Mutating an antibody Fv against a glutaredoxin-like protein

The target is a glutaredoxin-like protein from Ustilaginales, possibly a single domain of it: MRLTQSLLNAVRSASKPAQLMLYTGTDCQLCDVMKIEIQKVALTHPIQLSTYNIRDDSLPDVQHWRRRYQYDIPVLHLDGNGRF

The starting binder is an antibody Fv, with heavy-chain and light-chain variable domains: VH: EVKLHQSGAELVNPGASVKISCKAPGYDITNFFIEWVKQRPGHGLEWIGEIFAGFDVINYNEKFKDKATFTADTSSNTAYMQLSSLTSDDSAVYYCAKRAEMYWGQGTTVTVSS VL: DIELTQSPSSMYASLGERVTITCKASQDISNYVNWFQQKPGKSPKTLIYHTDNLADGVPSRFSGSGSGQDYSLIISSLEFEDMGIYYCLQAYKRPLTFGGGTKLELK

Backbone model:
């Protein structure tokens, strides 16, 4: 199943606007692909997007999220659900 | 009724430029595409292009790429369209609208004097 | 560019009547269809987005359906305030394109 279709299916039953949190990092090519998928969702479903750069040492709590996701970014949560 | 808020009507000379603003109260302008549309009396609606400010994405209709310039100011939560080198063909009502729903602004009438 | 052909171009209908307006695309547009209403001298008002999602503040007598190239806007029971011009638009492929409109008048 393609990522775009899976995300679109999930958003149909989500909050309106759908609450998206993107965990990303500087110099992350796969993160750029995820941003394109989010843009596709935004064409058909209202969204509210927040981003968190786990490679930005100035952010509070960054060490927690870096430990959790440093080998997994991009990580996308939909309404608090980390399936994407 | 959900409405975007646009700047007021413009009466301008040929060759001048205008800058139209678009605000979406209650929404963060960086989270969606803002579409820009032209409507002339007796003509259809024409898509000028779009901006997704949060990802720095701008797409122009090829027909308008030398006419329109899109910007956004995230600190004021405002999108802008500048129209340059105005001619009588640019006299129209211009709308902004937000994806996904296409909630429309009230429109901005631009009249280019002859 | 994707062409949208609306039918009918104009119509008369009575209060309480079921009204159907159609929009045919020149190619498959995968449900990327919005419907909006425009009254004389007024800005457009969104009704339906992505084929069948009712926009906020729009009465439930409005609905949308369709797939592929063929889409419809349905007003289940026409009311006086529903007079105006109805447009479809496709947002599947850039440039976004619009139907020619359907003028709905009360009989």
């Amino acid at each position: 199943m393609r990522l775009t279709q899976s995300l679109l299916n999930a958003v149909r039953s989500a909050s309106k606007p759908a609450q998206l949190m993107l965990y990303t990092g500087t110099d992350c090519q796969l993160c750029d692909v995820m941003k394109i998928e989010i843009q596709k969702v935004a064409l058909t479903h209202p969204i509210q997007l927040s981003t968190y750069n786990i490679r930005d040492d100035s952010l509070p709590d960054v060490q927690h999220w870096r430990r959790r996701y440093q080998y997994d970014i991009p990580v996308l949560h939909l309404d608090g659900n980390g399936r994407f | 009724e959900v409405k975007l808020h646009q700047s007021g009507a413009e009466l301008v000379n040929p060759g001048a430029s205008v800058k139209i603003s678009c605000k979406a109260p209650g929404y963060d302008i960086t989270n969606f595409f803002i579409e820009w549309v032209k409507q002339r009396p007796g003509h259809g609606l024409e898509w000028i292009g779009e901006i997704f400010a949060g990802f720095d994405v701008i797409n122009y209709n090829e027909k308008f790429k030398d006419k329109a310039t899109f910007t956004a100011d995230t600190s004021s939560n405002t999108a802008y369209m500048q129209l340059s080198s105005l001619t009588s063909d640019d006299s129209a009502v211009y709308y902004c609208a937000k994806r996904a729903e296409m909630y429309w602004g009230q429109g901005t009438t631009v009249t280019v004097s002859s | 560019d994707i062409e949208l052909t609306q039918s009918p171009s104009s119509m008369y209908a009575s209060l309480g009547e079921r009204v159907t307006i159609t929009c045919k695309a020149s190619q498959d547009i995968s449900n990327y269809v919005n419907w909006f209403q425009q009254k004389p001298g007024k800005s457009p008002k969104t009704l339906i987005y992505h084929t069948d999602n009712l926009a906020d503040g729009v009465p439930s007598r409005f609905s949308g359906s369709g797939s592929g190239q063929d889409y419809s806007l349905i007003i289940s029971s026409l009311e006086f305030e529903d007079m105006g011009i109805y447009y479809c638009l496709q947002a599947y492929k850039r440039p976004l394109t619009f139907g020619g409109g359907t003028k709905l008048e009360l009989k």

The site of interest on the target takes in a helical stretch from Lys35 to Thr44, a loop at His45 and Pro46, and the strand from Ile47 to Thr51. Helical Arg12 and loop residues Lys16 and Pro17 complete it. Numbering runs sequentially along each chain and follows no antibody scheme. All structures and binding effects here are computed estimates that would need testing by experiment.

Each variant is built on the template, meaning the best design so far. The first template is the starting Fv, which cannot be placed on the target with confidence.

1. Heavy-chain Ala100 goes to Leu and heavy-chain Glu101 to Asp, enlarging one CDR-H3 side chain and shortening its acidic neighbor. Neither original residue has a dependable contact. When the pair is modeled, the complex is destabilized, and the template stays. The variant has no reliable pose either, so there are no contacts to explain the loss.

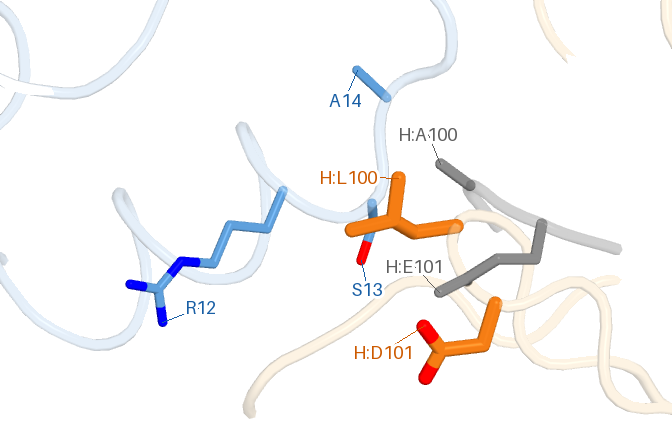
Heavy-chain Ala100 to Leu and Glu101 to Asp near target Arg12, Ser13 and Ala14, with the old binder laid onto the new pose, old side chains gray, new ones orange and target residues blue. Dashes in these pictures mark polar contacts in a single prediction; the description keeps to bonds found in a majority of the models.

2. Heavy-chain Ala100 goes to Thr, and light-chain Arg94, in CDR-L3, to Ile. Both bring in a beta-branched side chain where no partner is established. Placed in the template, they shift predicted binding unfavorably and are dropped. The docking remains uncertain, and their effects cannot be separated.

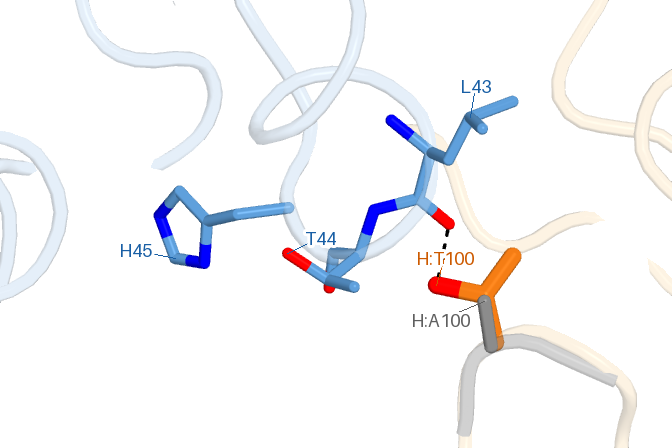
Heavy-chain Ala100 to Thr beside target Leu43, Thr44 and His45, with the old binder laid onto the new pose.

3. Light-chain Tyr49 to Trp puts a larger ring, with no hydroxyl, at the framework position just before CDR-L2. The tyrosine has no assignable contact. Computed against the template, the outcome is negative for binding, so Tyr stays. Without a credible pose, the cause is unclear.

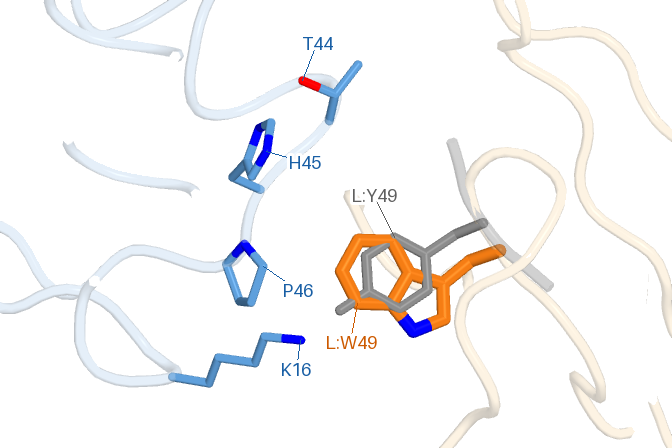
Light-chain Tyr49 to Trp with target Lys16, Thr44, His45 and Pro46.

4. Light-chain Tyr32 to Leu replaces an aromatic side chain in CDR-L1, its partners still undefined, with an aliphatic one. With this mutation, the predicted hold on the target loosens, and the template is kept. The model again offers no trustworthy interface to interpret.

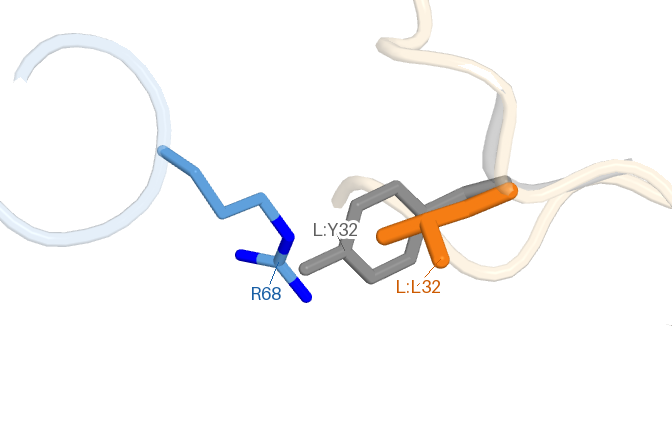
Light-chain Tyr32 to Leu near target Arg68, with the old binder laid onto the new pose.

5. Heavy-chain Arg99 goes to Leu and light-chain Asn53 to Lys, removing a positive charge from CDR-H3 and adding one to CDR-L2. Neither starting residue has a known partner. When both mutations are modeled, the complex is less stable, and they are set aside. Its orientation is still too uncertain to suggest why.

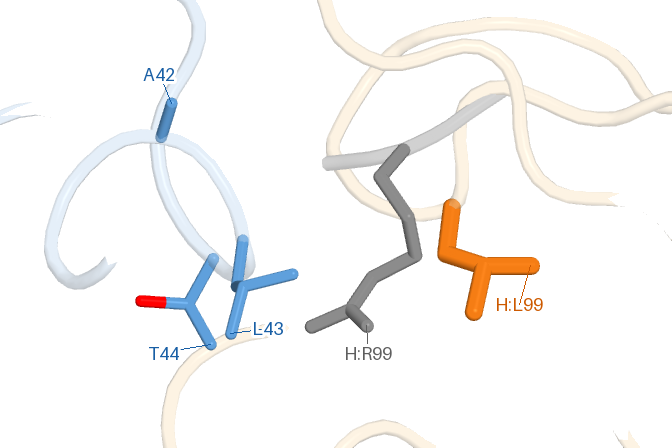
Heavy-chain Arg99 to Leu with target Ala42, Leu43 and Thr44.

6. Heavy-chain Phe52 to Asn exchanges a CDR-H2 ring, as yet without defined contacts, for a small polar amide. In the template, this moves predicted binding the wrong way, so Phe remains. Losing hydrophobic surface could be the cost, but there is no firm pose to check that against.

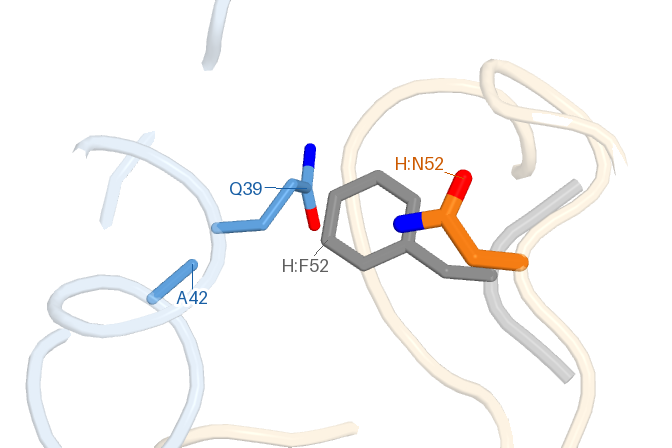
Heavy-chain Phe52 to Asn with target Gln39 and Ala42.

7. Heavy-chain Asn31 to Ser trims a CDR-H1 amide, also without an established partner, to a hydroxyl. The computed comparison is positive for binding, and this variant becomes the template. The Fv now takes a defined position, with Ser31 lying against target Gln48 and Leu49 and hydrogen-bonding to Gln48 and the Leu49 backbone. A short polar side chain probably lets the loop come close enough to pair with the target's strand.

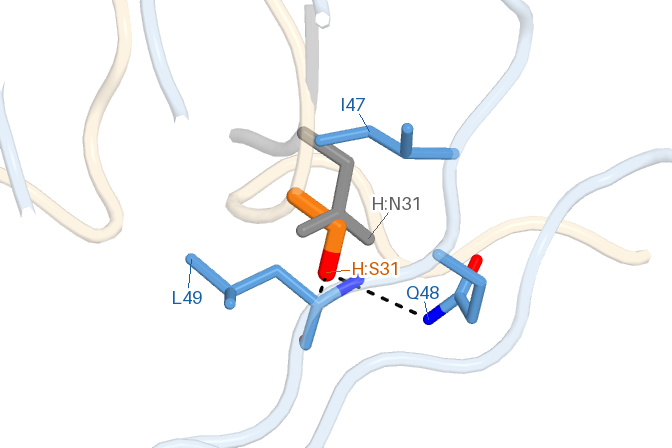
Heavy-chain Asn31 to Ser with target Ile47, Gln48 and Leu49.

8. Heavy-chain Ser31 goes to Leu and light-chain Tyr49 to Trp. The serine makes the strand contacts just described, and the tyrosine rests on target Pro46. With these mutations, the predicted hold loosens sharply, and the template stands. The defined pose is gone. Leu has no hydroxyl and may crowd the strand, but Trp49 was unfavorable alone in variant 3, so either or both could be responsible.

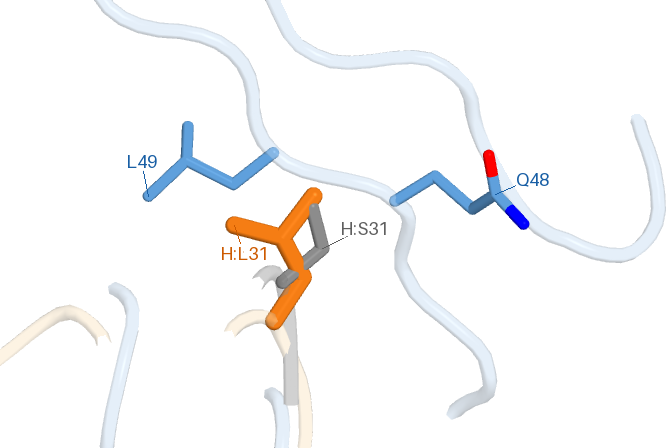
Heavy-chain Ser31 to Leu with target Gln48 and Leu49.

9. Heavy-chain Phe55 to Leu alters a CDR-H2 residue that packs against Lys35, Ile38 and Gln39 on the target's helix and Leu49 on its strand. When it is modeled, the complex is stabilized, and the variant takes over as template. Leu55 gives up Ile38 but keeps the other partners. Meanwhile heavy-chain Tyr27 reaches target Gln48, and heavy-chain Phe52 reaches target Ile47. The smaller hydrophobe seems to cover the same patch while letting the neighboring loops settle against the strand.

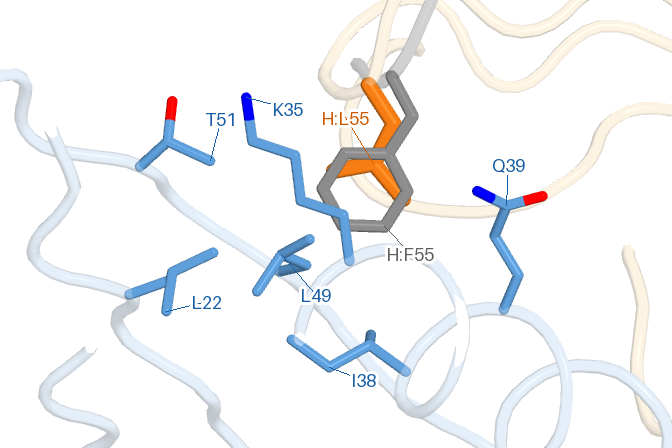
Heavy-chain Phe55 to Leu among target Lys35, Ile38, Gln39 and Leu49.

10. Light-chain Asn53 to Tyr enlarges a CDR-L2 residue that makes no consistent contact. Placed in the template, it shifts predicted binding unfavorably and is not kept. The ring only grazes target Arg12 and His45, while heavy-chain Tyr27 loses target Gln48. Extra bulk at this edge may disturb the seating of the Fv for little return.

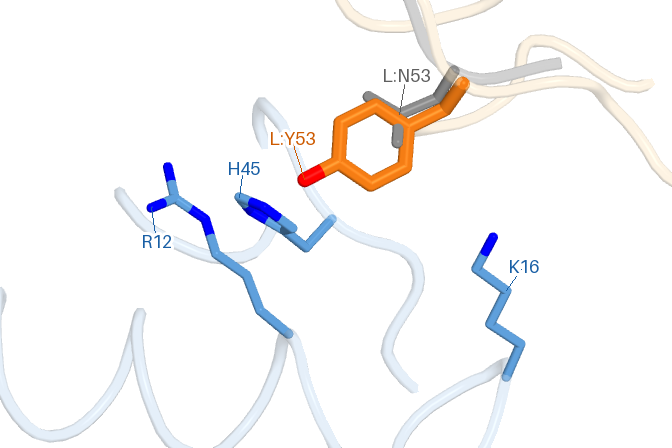
Light-chain Asn53 to Tyr with target Arg12, Lys16 and His45.

11. Light-chain Arg94 to Gly removes a side chain that just brushes target Leu43. Against the template, the computed outcome is negative for binding, so Arg stays. Gly94 makes no lasting contact, heavy-chain Arg99 loses its hydrogen bond to the target's Leu43 backbone, and heavy-chain Tyr27 comes off target Gln48. The arginine may support the surrounding loops, or glycine may leave CDR-L3 too flexible.

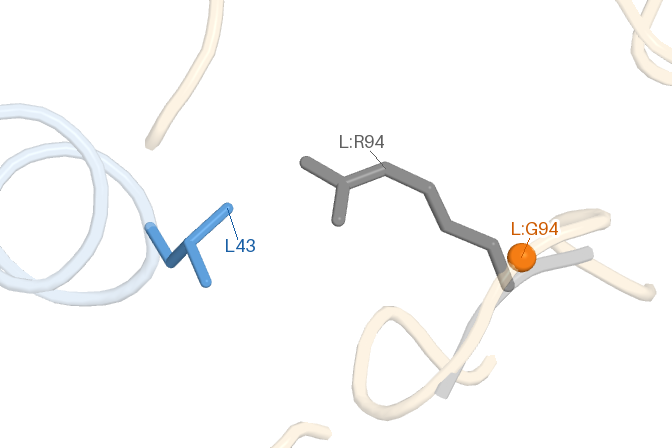
Light-chain Arg94 to Gly beside target Leu43.

12. Heavy-chain Phe32 goes to Tyr and light-chain Tyr49 to Asp. Phe32 lightly touches target Ile47 and Gln48, while Tyr49 now hydrogen-bonds to target Lys16 and packs against both it and Pro46. With this pair, the modeled hold weakens greatly, and the template is retained. No dependable pose survives. Asp might seem a good match for a lysine, but it is short and has no ring to lay on the proline. That is a plausible cause, though the added hydroxyl at heavy-chain position 32 cannot be excluded.

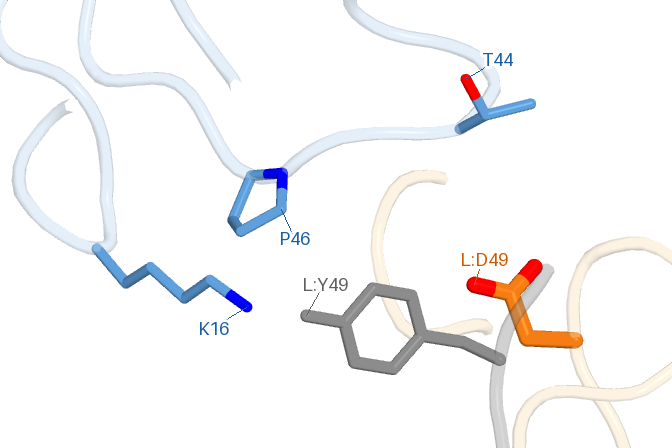
Light-chain Tyr49 to Asp with target Lys16, Thr44 and Pro46.

13. Heavy-chain Arg99 goes to Gln and light-chain Asp56 to Trp. The arginine packs against target Leu43 and hydrogen-bonds to its backbone, and the aspartate, in CDR-L2, skims target Lys16. When the two are modeled together, the complex is stabilized, and both enter the template. Yet Gln99 only brushes Leu43, and Trp56 has no persistent partner on the target. The contacts do not explain the gain, and neither mutation can be credited alone.

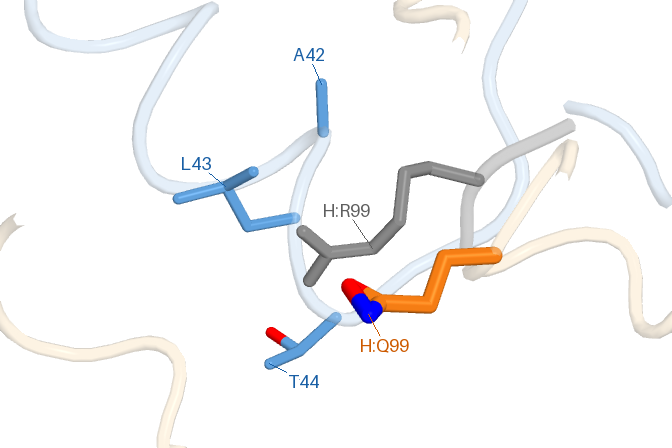
Heavy-chain Arg99 to Gln with target Ala42, Leu43 and Thr44.

14. Light-chain Asn53 to Tyr returns on the updated template, where the asparagine makes glancing contact with target Arg12 and His45. Here it shifts predicted binding strongly for the worse, and Asn is kept. Tyr53 packs against and hydrogen-bonds to target Arg12, and light-chain His50 bonds to that arginine too, but heavy-chain Glu101 leaves target Pro46. As in variant 10, a contact at the rim comes with a loss elsewhere, suggesting that the ring pulls the Fv out of its better seating.

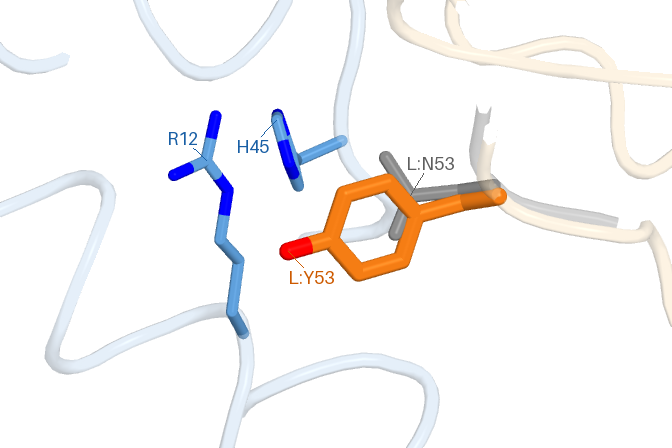
Light-chain Asn53 to Tyr with target Arg12 and His45.

15. Light-chain Ala91 to Ser adds a hydroxyl to a CDR-L3 residue packed against target Leu43. The computed outcome is positive for binding, and Ser91 joins the template. It touches Leu43 more lightly than Ala did and makes no new hydrogen bond to the target, so the contacts leave this improvement unexplained.

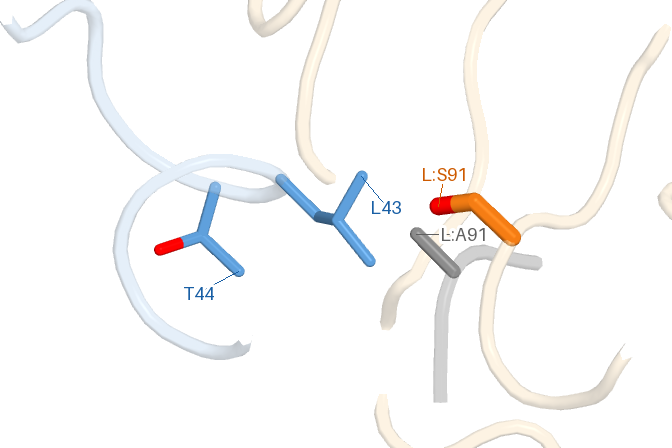
Light-chain Ala91 to Ser with target Leu43 and Thr44.

16. Heavy-chain Leu55 to Ser puts a small polar residue where leucine lies against target Lys35, Gln39 and Leu49. With this mutation, the predicted hold loosens drastically, so Leu stays. The Fv can no longer be placed reliably. Since both Phe and Leu support a pose, this patch probably needs a sizable nonpolar side chain to cover Leu49 and the aliphatic stems of Lys35 and Gln39.

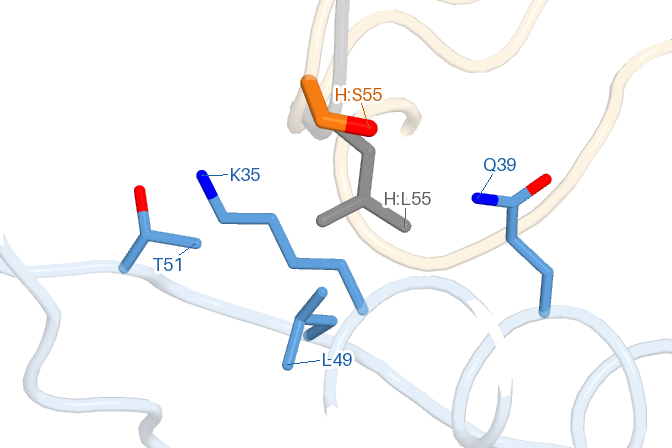
Heavy-chain Leu55 to Ser with target Lys35, Gln39, Leu49 and Thr51, the variant laid onto the earlier design's pose.

The best design is variant 15, which carries heavy-chain Asn31 to Ser, Phe55 to Leu and Arg99 to Gln, with light-chain Asp56 to Trp and Ala91 to Ser. It is predicted to bind far better than the starting Fv, through a confidently modeled interface.

Its sequence is: VH: EVKLHQSGAELVNPGASVKISCKAPGYDITSFFIEWVKQRPGHGLEWIGEIFAGLDVINYNEKFKDKATFTADTSSNTAYMQLSSLTSDDSAVYYCAKQAEMYWGQGTTVTVSS VL: DIELTQSPSSMYASLGERVTITCKASQDISNYVNWFQQKPGKSPKTLIYHTDNLAWGVPSRFSGSGSGQDYSLIISSLEFEDMGIYYCLQSYKRPLTFGGGTKLELK

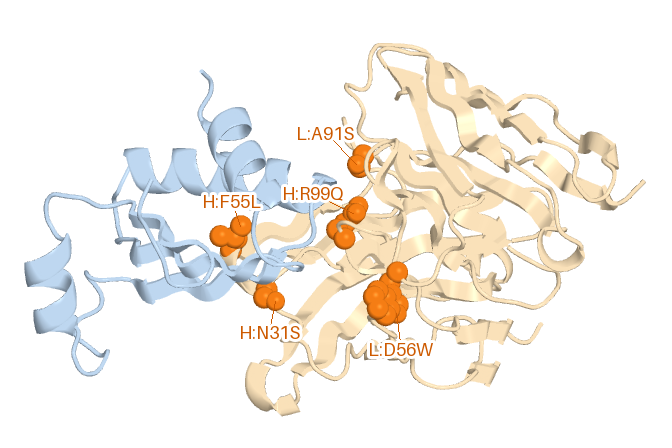
The whole final complex, with the target pale blue, the binder pale orange and side chains that differ from the start as orange spheres.

What the predictions favor on this target is a close approach to the strand, with nonpolar cover over the adjoining helix. Heavy-chain position 31 is best served by a small polar residue: Ser hydrogen-bonds to target Gln48 and pairs backbone to backbone with Leu49, while heavy-chain Tyr27 also packs against Gln48. Heavy-chain position 55 wants a medium-sized hydrophobe, with Leu preferred to Phe. Around it, heavy-chain Phe52 covers target Ile47 and Leu49, heavy-chain Val57 meets target Gln39, and heavy-chain Phe33 spans target Gln39, Ala42 and Leu43.

At the end of the helix, compact heavy-chain Ala100 lies along target Leu43 to Pro46, flanked by Gln99 on Leu43 and Glu101 on Pro46. The light chain adds rings: Tyr32 on target Leu43 and Thr44, His50 on Thr44, and Tyr49 on Pro46 with a hydrogen bond to Lys16. Light-chain Ser91 is favored, as is heavy-chain Gln99 together with light-chain Trp56, for reasons the contacts do not reveal.

The models argue against Ser at heavy-chain 55, Gly at light-chain 94, and Tyr at light-chain 53, even when it gains a hydrogen bond to target Arg12. More tentatively, they discourage enlarging heavy-chain Ser31 or Ala100, or replacing heavy-chain Phe52 or light-chain Tyr32 and Tyr49, since those mutations were tested in pairs or before any pose was established.